A phenylalanine on a helix of the bacterial conjugal transfer protein TraR stood out in a site otherwise rich in charged side chains. The starting nanobody met its ring with both CDR1 and CDR3, while CDR2 lay along neighbouring helical residues.

Target sequence: MTKKQVEQFQEQLEEKRSKLLEQAKQTLEQEMVLSPDDRFDEVDQASSEYMQAFSFRLRGRERFLIGKIELALRKIEAGTFGLCEECDEPISLKRLQARPETPLCIQCKEAQEKEEAVYAED

Starting binder: QVQLVESGGGLVQPGGSLRLSCAASRSSIRYQIVGWYRQAPGKERESVASHLGPGYTLYADSVKGRFTISRDNAKNTVYLQMNSLKPEDTAVYYCTTEAELTGEESWGQGTQVTVSS

The predicted pose of the binder on its target:
Amino acid sequence: MTKKQVEQFQEQLEEKRSKLLEQAKQTLEQEMVLSPDDRFDEVDQASSEYMQAFSFRLRGRERFLIGKIELALRKIEAGTFGLCEECDEPISLKRLQARPETPLCIQCKEAQEKEEAVYAED
Amino acid sequence: QVQLVESGGGLVQPGGSLRLSCAASRSSIRYQIVGWYRQAPGKERESVASHLGPGYTLYADSVKGRFTISRDNAKNTVYLQMNSLKPEDTAVYYCTTEAELTGEESWGQGTQVTVSS
């Protein structure tokens, strides 16, 4: 993978993260049944404590997705982006283009699906 | 369903340490989100720590810097290292998991932690 390709993946991952956290922020504001005075201040949004607080409010598939995004971003910083977490083999470019946050190559993902599908099928 | 069994609770003095363990069976926790909740008498159950993946752990403000969640996938076990314990940490602690593909949540029976002044 080229430096340009990795930078493009980083931008996509950061955009996905921002969209998830914005959705969580909007959900929180709606649940507060709101006066404008109860909404979060933009100044507070830049802190890592703010990011952690919003991550705590994620649910279901969003919790899995934010975890995968954060791992992928850490792997970009460490120079290991694009390697499977299970087997260390390269993840195909086509797979990363479709899901840049994926931690698994197709073979290891299929292994996960078989393991979990035993409980979902007879 | 993943079956979860907590252990390591007990009575400890303020400032002390405990390590909780959560043994999982019947299914692997490798691809699951794992976490710890606690419930003090007369209070609602609250999240204490969550492990969403390698390098991404979340902590309640009240325990940040003192508690550490970790997992050992080879042993199918989740841990909570609790340091600098305070009386307000007294609660029943529950291990939890959430499966990615089914969304199923599993909970242990809980283990009592008592921090006595």
């Amino acid at each position: 993978m080229t430096k340009k390709q990795v930078e493009q993946f980083q931008e996509q991952l950061e955009e996905k993260r921002s969209k998830l956290l914005e959705q969580a922020k909007q959900t929180l504001e709606q649940e507060m049944v709101l006066s404008p005075d109860d909404r979060f201040d933009e100044v507070d949004q830049a802190s890592s404590e703010y990011m952690q607080a919003f991550s705590f409010r994620l649910r279901g598939r969003e919790r899995f997705l934010i975890g995968k995004i954060e791992l992928a971003l850490r792997k970009i910083e460490a120079g290991t982006f694009g390697l499977c977490e299970e087997c260390d083999e390269p993840i195909s470019l086509k797979r990363l283009q479709a899901r840049p946050e994926t931690p698994l190559c197709i073979q290891c993902k299929e292994a996960q699906e078989k393991e979990e599908a035993v409980y979902a099928e007879d | 369903q993943v079956q979860l069994v907590e252990s390591g609770g007990g009575l400890v003095q303020p400032g002390g340490s405990l390590r909780l363990s959560c043994a999982a069976s019947r299914s692997s926790i490798r691809y699951q989100i794992v976490g710890w909740y606690r419930q003090a008498p007369g209070k609602e159950r609250e999240s204490v720590a969550s492990h969403l993946g390698p390098g991404y752990t979340l902590y309640a403000d009240s325990v940040k810097g003192r508690f550490t969640i970790s997992r050992d996938n080879a042993k199918n076990t989740v841990y909570l290292q609790m340091n600098s314990l305070k009386p307000e940490d007294t609660a029943v602690y529950y291990c939890t998991t959430e499966a990615e593909l089914t969304g199923e949540e599993s909970w242990g029976q809980g283990t009592q932690v008592t921090v006595s002044s």

Binding was never measured; every structure and effect described here came from prediction. Residues are numbered sequentially along each chain, not by an antibody scheme. Each variant carried substitutions in the parent sequence, meaning the best binder up to that point.

## Variant 1: p.Arg30Gln

Binder Arg30 in CDR1, which lay against target Glu86 and formed a salt bridge with it, became glutamine. The change was predicted to be harmless but brought no gain, and the parent sequence was kept. Gln30 hydrogen-bonded to the same glutamate, and binder Thr102 picked up contact with target Glu116. A neutral donor could apparently stand in for the charge.

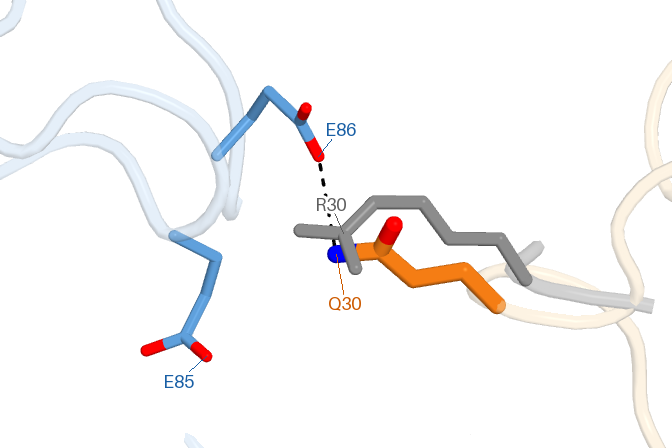
Substitution p.Arg30Gln near target Glu85 and Glu86, with the old side chain gray, the new one orange and target residues blue. These views use one predicted model apiece and draw its polar contacts as dashes; only those that persist from model to model count as bonds in the text.

## Variant 2: p.Tyr56Val

Valine replaced binder Tyr56 in CDR2, which had hydrogen-bonded to target Ser55 and rested on target Ile66 and Glu70. Predicted affinity rose, and this variant became the parent sequence. Val56 sat against target Glu70 and Leu71, while binder Leu52 shifted from target Arg63 to Gly67. An aliphatic side chain probably fitted this helix face better than the long aromatic one, even at the cost of a hydrogen bond.

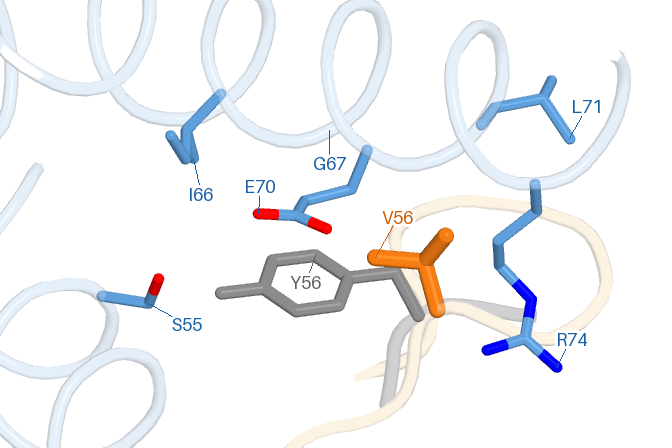
Substitution p.Tyr56Val with target Ser55, Ile66, Glu70 and Leu71.

## Variant 3: p.Ile33Trp

Binder Ile33 in CDR1, nestled against target Arg63 and Phe64, was exchanged for tryptophan. The calculation strongly disfavored the substitution, and it was dropped. Trp33 touched the same residues, so the contacts did not explain the loss. The indole may have been too bulky for the space beside the target's ring.

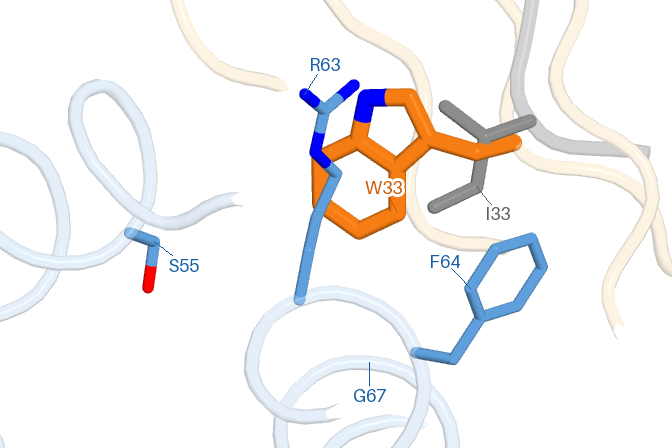
Substitution p.Ile33Trp beside target Arg63 and Phe64.

## Variant 4: p.Gly55Gln

Glutamine took the place of binder Gly55, whose backbone in CDR2 hydrogen-bonded to target Arg74. This was expected to reduce affinity, so glycine stayed. The backbone bond survived, and the added side chain found no partner. One possible reason for the cost is that the loop preferred backbone angles that glycine adopts more easily than other residues.

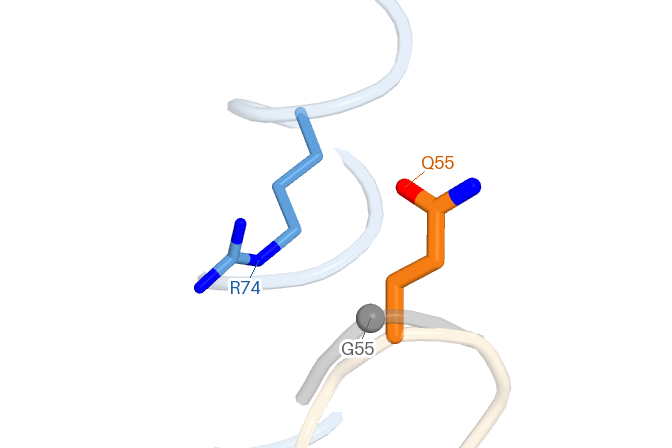
Substitution p.Gly55Gln next to target Arg74.

## Variant 5: p.Gln32Arg

Binder Gln32 in CDR1, which only grazed target Phe64, was changed to arginine. The modelled interface improved, and Arg32 was carried forward. It brushed target Phe64 and Tyr119, too lightly to account for the gain. Its positive charge may have complemented the acidic stretch of target helix around Glu115 and Glu116.

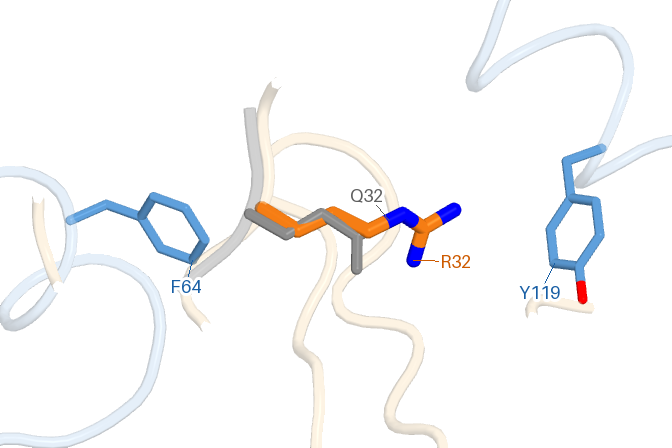
Substitution p.Gln32Arg with target Phe64 and Tyr119.

## Variant 6: p.Leu52Ile

Binder Leu52 in CDR2, seated over target Gly67, was swapped for its isomer isoleucine. Predicted affinity fell sharply, and leucine was retained. Ile52 made only glancing contact with target Arg63, Ile66 and Gly67, and binder Val56 lost target Leu71. A glycine leaves a shallow hollow on a helix, and a side chain that branches close to its own backbone may have kept the loop from settling there.

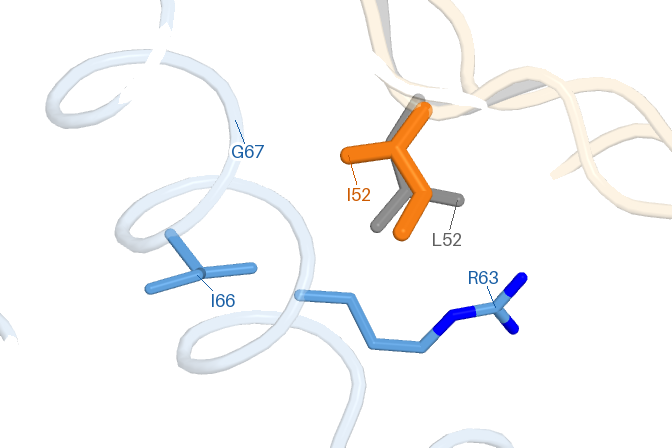
Substitution p.Leu52Ile facing target Arg63, Ile66 and Gly67.

## Variant 7: p.Leu58Phe, p.Ala99Ser, p.Glu104Val

Before these substitutions, binder Leu58 lay across target Gln52, Ser55 and Phe56. In CDR3, Ala99 skimmed target Phe64 and Glu116, and binder Glu104 leaned on target Tyr119. The combination was predicted to be very harmful and was discarded. Phe58 lost target Gln52, and Val104 had no lasting contact. Ser99 hydrogen-bonded to target Glu116, but binder Thr102 let go of that residue and binder Leu101 left target Gln112. The lost packing plausibly outweighed the new bond, though no single substitution could be blamed.

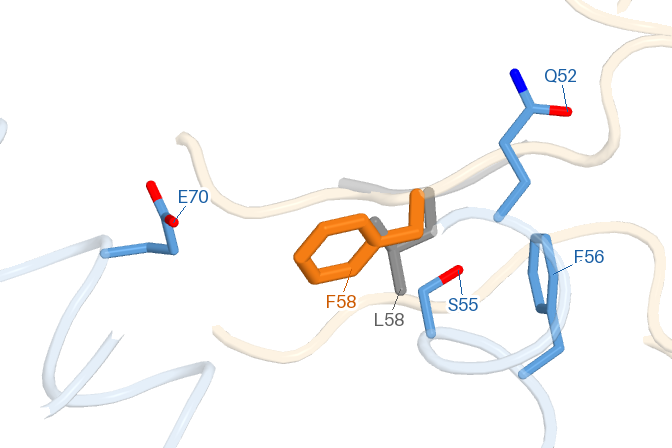
Substitution p.Leu58Phe with target Gln52, Ser55 and Phe56.

## Variant 8: p.Tyr31Gln

Glutamine replaced binder Tyr31, a CDR1 residue in contact with target Leu104, Gln112 and Glu115. Predicted affinity was essentially unchanged, and the parent sequence stood. Gln31 still met target Leu104 and Gln112 and added a hydrogen bond to target Glu86, while binder Arg32 formed a salt bridge with target Glu115. These polar contacts may have made up for the missing ring.

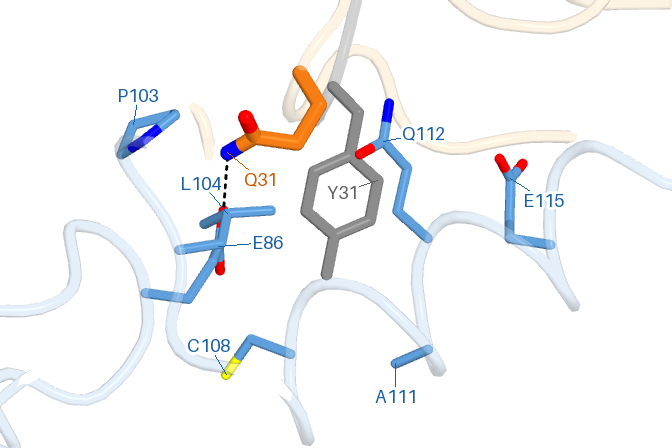
Substitution p.Tyr31Gln among target Glu86, Leu104, Gln112 and Glu115.

## Variant 9: p.Gly55Glu

Binder Gly55, with its backbone hydrogen bond to target Arg74, was changed to glutamate. The calculation disfavored this variant, and it was not kept. Glu55 preserved the bond but formed no salt bridge with the arginine. That glutamine and glutamate fared alike suggested that the difficulty lay in giving up glycine, whatever the charge of its replacement.

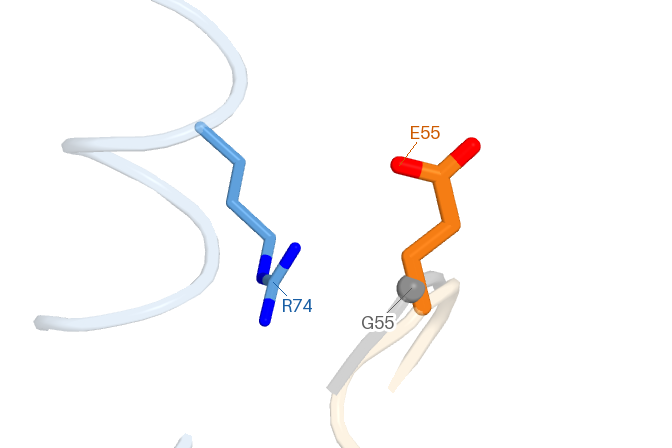
Substitution p.Gly55Glu next to target Arg74.

## Variant 10: p.Ile33Phe, p.Glu98Thr, p.Thr102Ala

In the parent sequence, Ile33 touched target Arg63 and Phe64, binder Glu98 also met that ring, and binder Thr102 held target Glu116 through packing and a backbone hydrogen bond. With all three replaced, the modelled interface deteriorated greatly, and the set was rejected. Phe33 and Thr98 kept the old partners, Ala102 kept only the backbone bond, and binder Leu58 slipped off target Ser55. Crowding by an aromatic residue at position 33 would fit the tryptophan result, but this variant did not isolate it.

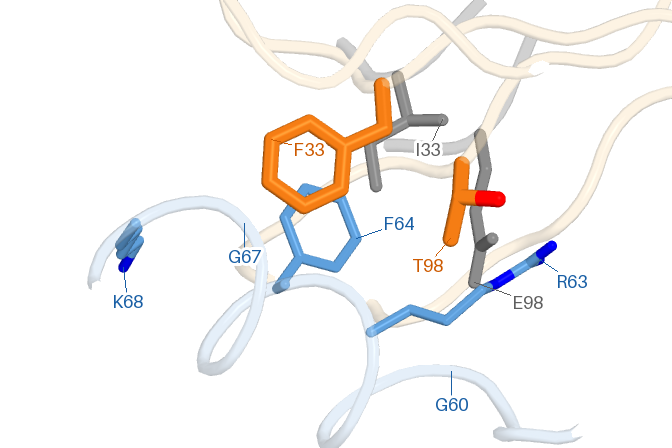
Substitutions p.Ile33Phe and p.Glu98Thr around target Arg63 and Phe64.

## Variant 11: p.Leu58Ile, p.Leu101Ala, p.Glu104Arg

These substitutions altered binder Leu58, on target Gln52, Ser55 and Phe56; binder Leu101, on target Gln112, Glu113 and Glu116; and binder Glu104, on target Tyr119. Together they were expected to reduce affinity severely, and none was adopted. Ile58 retained its partners, Ala101 reached only target Glu116, and Arg104 moved to target Ala120. New contacts appeared at binder Tyr31 and Ala99, but CDR2 lost its bond to target Arg74 and some packing against target Leu71, and binder Thr102 lost its backbone bond. The spread of changes suggested that the whole binder had shifted.

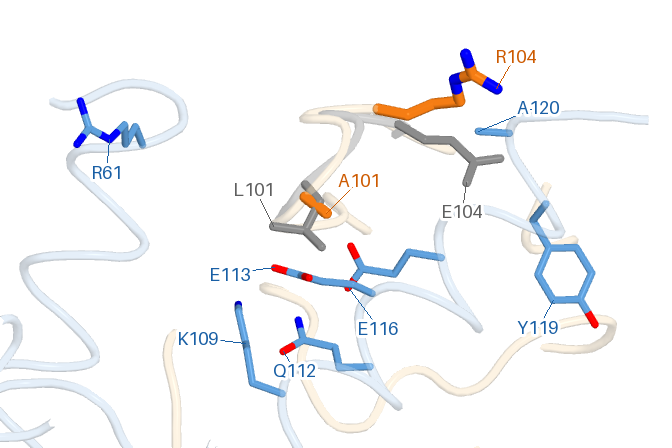
Substitutions p.Leu101Ala and p.Glu104Arg with target Gln112, Glu113, Glu116, Tyr119 and Ala120.

## Variant 12: p.Tyr31Gln, p.Tyr59Ile, p.Glu100Trp

Of the binder residues replaced here, Tyr31 contacted target Leu104, Gln112 and Glu115, and Tyr59 grazed target Gln52 and Phe56. Binder Glu100 lay against target Phe64, formed salt bridges with target Lys68 and Lys109, and hydrogen-bonded to target Gln112 and, through backbone, Glu116. Predicted affinity fell steeply, leaving the parent sequence in place. The variant could not be positioned reliably on the target. Since p.Tyr31Gln alone had been tolerated, losing the charge between the lysines was a likely cause, although p.Tyr59Ile could have contributed.

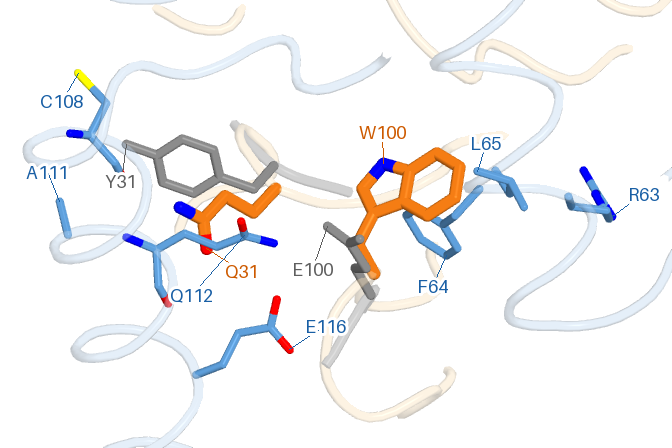
Substitutions p.Glu100Trp and p.Tyr31Gln, overlaid on the parent's pose, with target Phe64, Gln112 and Glu116.

## Variant 13: p.Ile33Met, p.Gly55Tyr, p.Leu101Ser

This variant changed a residue in each binder CDR: Ile33 beside target Arg63 and Phe64, Gly55 bonded to target Arg74, and Leu101 along target Gln112, Glu113 and Glu116. It was heavily disfavored by the calculation and set aside. No dependable binding geometry emerged from which to read new contacts. Losing the loop glycine and changing hydrophobic packing could both have mattered.

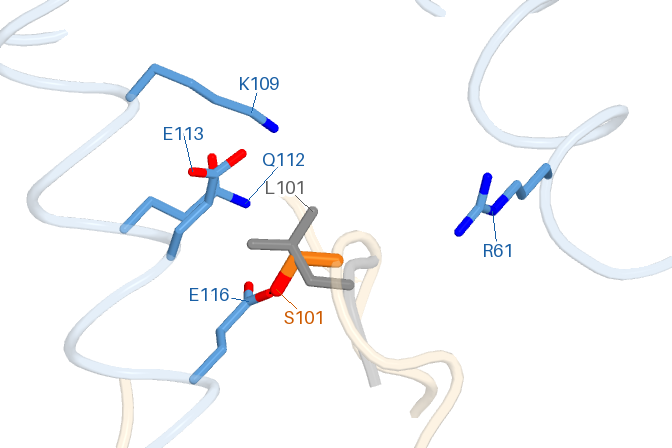
Substitution p.Leu101Ser with target Gln112, Glu113 and Glu116.

## Variant 14: p.Ile33Asp

Aspartate was substituted for binder Ile33, the neighbour of target Arg63 and Phe64. The change was predicted to be highly harmful, and isoleucine remained. The binder's placement became uncertain. Despite the nearby arginine, this position probably needed a nonpolar surface of the proper size, and shielding a carboxylate from water against a phenyl ring is costly.

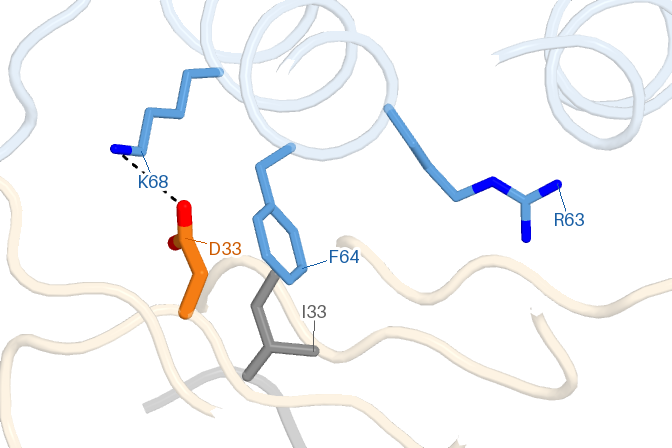
Substitution p.Ile33Asp near target Arg63, Phe64 and Lys68.

## Variant 15: p.Glu98Val, p.Ala99Ile, p.Gly103Leu

All three substitutions lay in the binder's CDR3, where Glu98 rested on target Phe64, Ala99 skimmed target Phe64 and Glu116, and Gly103 had no consistent partner. The set was expected to enhance affinity and became the new parent sequence. Val98 stayed on the ring, Ile99 pressed against target Glu116, and Leu103 covered target Gly60, Arg61 and Phe64. Binder Tyr31 gained a hydrogen bond to target Glu86, binder Leu101 traded target Gln112 and Glu113 for Ala117, and binder Glu100 lost its backbone bond to target Glu116. A fuller hydrophobic enclosure of the phenylalanine was a plausible explanation, but the credit belonged to the group.

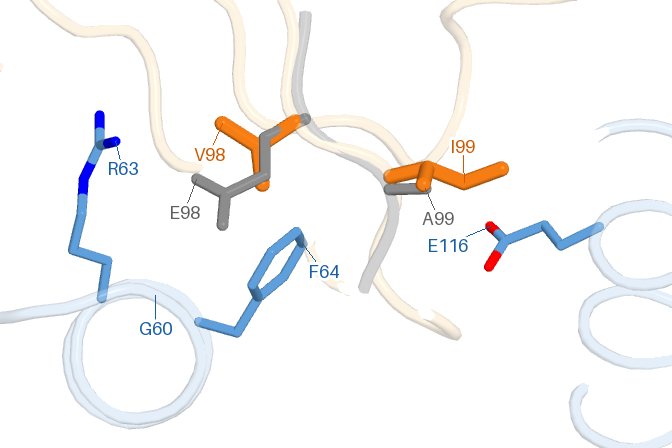
Substitutions p.Glu98Val and p.Ala99Ile with target Gly60, Arg63, Phe64 and Glu116.

## Variant 16: p.Tyr31Phe

This substitution removed just the hydroxyl of binder Tyr31, a residue that now hydrogen-bonded to target Glu86 and lay on target Leu104 and Gln112. The modelled interface deteriorated drastically, so tyrosine was kept. The prediction gave no trustworthy arrangement of the complex. Alongside the tolerance of glutamine in an earlier parent sequence, this suggested that hydrogen bonding mattered more here than an aromatic ring.

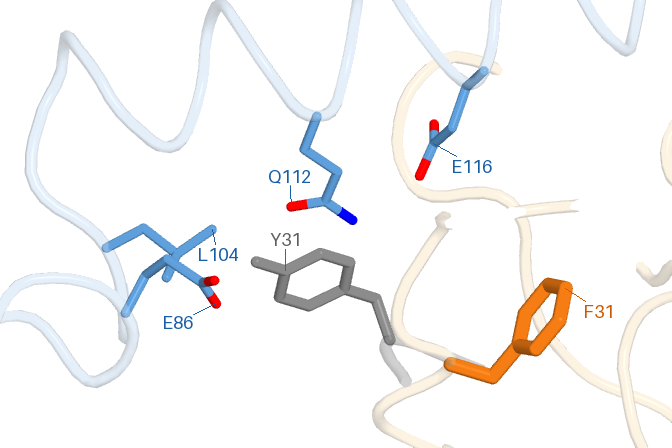
Substitution p.Tyr31Phe with target Glu86, Leu104 and Gln112.

## Variant 17: p.Val56Asp, p.Tyr59Thr, p.Glu100His

Before replacement, binder Val56 sat on target Glu70 and Leu71, binder Tyr59 brushed target Phe56, and binder Glu100 engaged target Phe64, Lys68, Lys109 and Gln112. A large fall in predicted affinity ruled the variant out, and its docking was too uncertain to interpret. Asp56 may have been repelled by target Glu70, and histidine could not supply a negative charge for the lysines, but these effects were not separated.

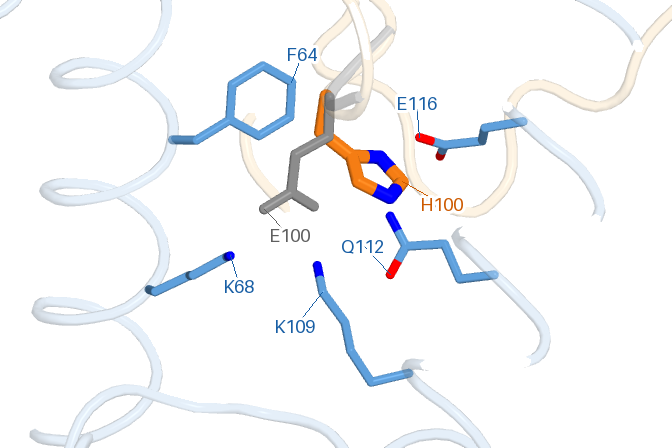
Substitution p.Glu100His, overlaid on the parent's pose, with target Phe64, Lys68, Lys109 and Gln112.

## Variant 18: p.Val56Leu

Binder Val56, against target Glu70 and Leu71, was lengthened to leucine. The calculation showed no clear preference, and valine stayed. Leu56 touched target Ile66 and Glu70, binder Thr57 and Tyr59 gained backbone hydrogen bonds to target Gln52, and binder Leu52 came off target Gly67. CDR2 seemed able to accommodate either aliphatic residue, with gains offsetting losses.

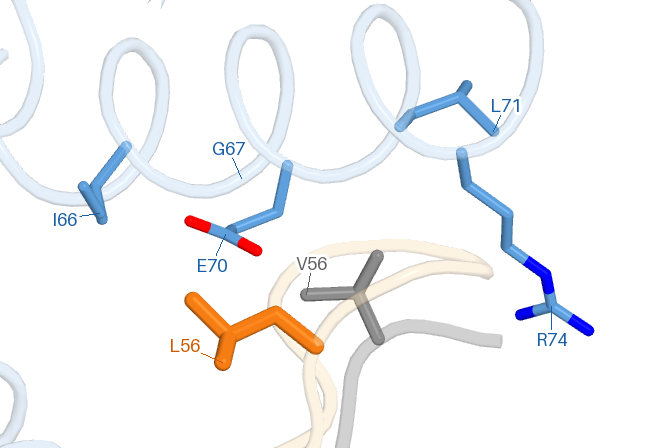
Substitution p.Val56Leu with target Ile66, Gly67, Glu70 and Leu71.

## Variant 19: p.Arg30Lys

Lysine replaced binder Arg30, the salt-bridge partner of target Glu86. Predicted affinity held about level, and the parent sequence was unchanged. Lys30 made the same salt bridge. Together with the glutamine result, this implied that several long polar side chains could serve that glutamate.

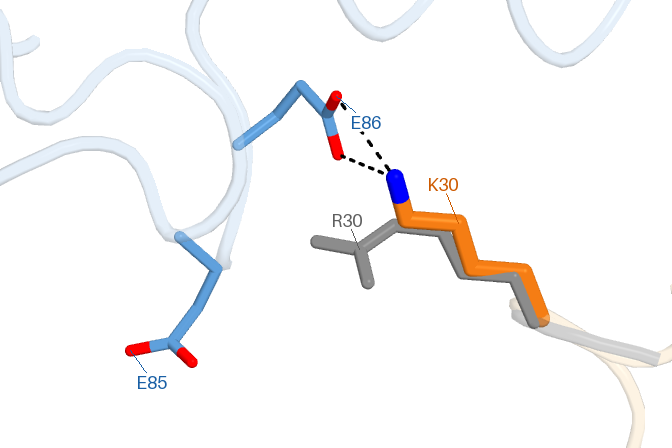
Substitution p.Arg30Lys near target Glu85 and Glu86.

## The resulting design and the target's preferences

The best design overall was variant 15, which carried p.Gln32Arg, p.Tyr56Val, p.Glu98Val, p.Ala99Ile and p.Gly103Leu. The calculation favored it over the starting binder by a wide margin, and its interface was modelled with confidence.

Final binder: QVQLVESGGGLVQPGGSLRLSCAASRSSIRYRIVGWYRQAPGKERESVASHLGPGVTLYADSVKGRFTISRDNAKNTVYLQMNSLKPEDTAVYYCTTVIELTLEESWGQGTQVTVSS

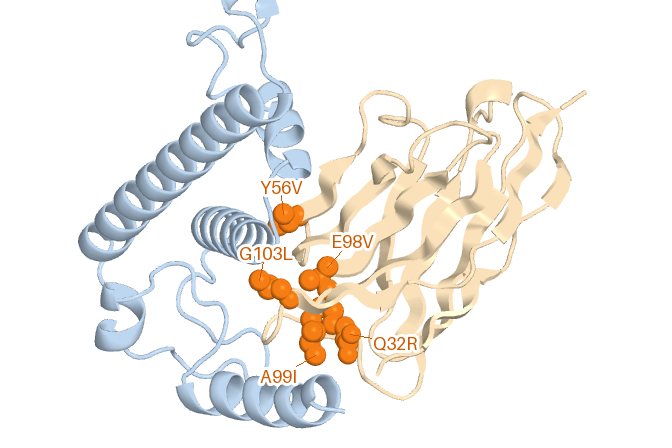
The whole final complex, with the target pale blue, the binder pale orange and side chains that differ from the start as orange spheres.

The predictions favored a binder that surrounded target Phe64 with aliphatic side chains, supplied by Ile33, Val98 and Leu103, while binder Ile99 and Leu101 lay against target Glu116. Beside this patch, binder Glu100 paired with target Lys68 and Lys109. An acid there looked worth keeping, as did binder Leu58 on target Gln52, Ser55 and Phe56, although these positions and binder Leu101 were changed only in combinations.

Elsewhere in the binder's CDR2, the calculation preferred leucine at 52 over target Gly67, glycine at 55 by target Arg74, and valine or leucine at 56 against target Glu70. In CDR1 it favored a hydrogen-bonding residue at 31 and arginine at 32, while position 30 accepted arginine, lysine or glutamine opposite target Glu86.

The single substitutions that the predictions argued against were a very bulky or acidic residue at binder position 33, isoleucine at 52, glutamine or glutamate at 55, and phenylalanine at 31. Chemical similarity was no guarantee, since moving a methyl group at 52 or removing a hydroxyl at 31 was enough to lower predicted affinity sharply.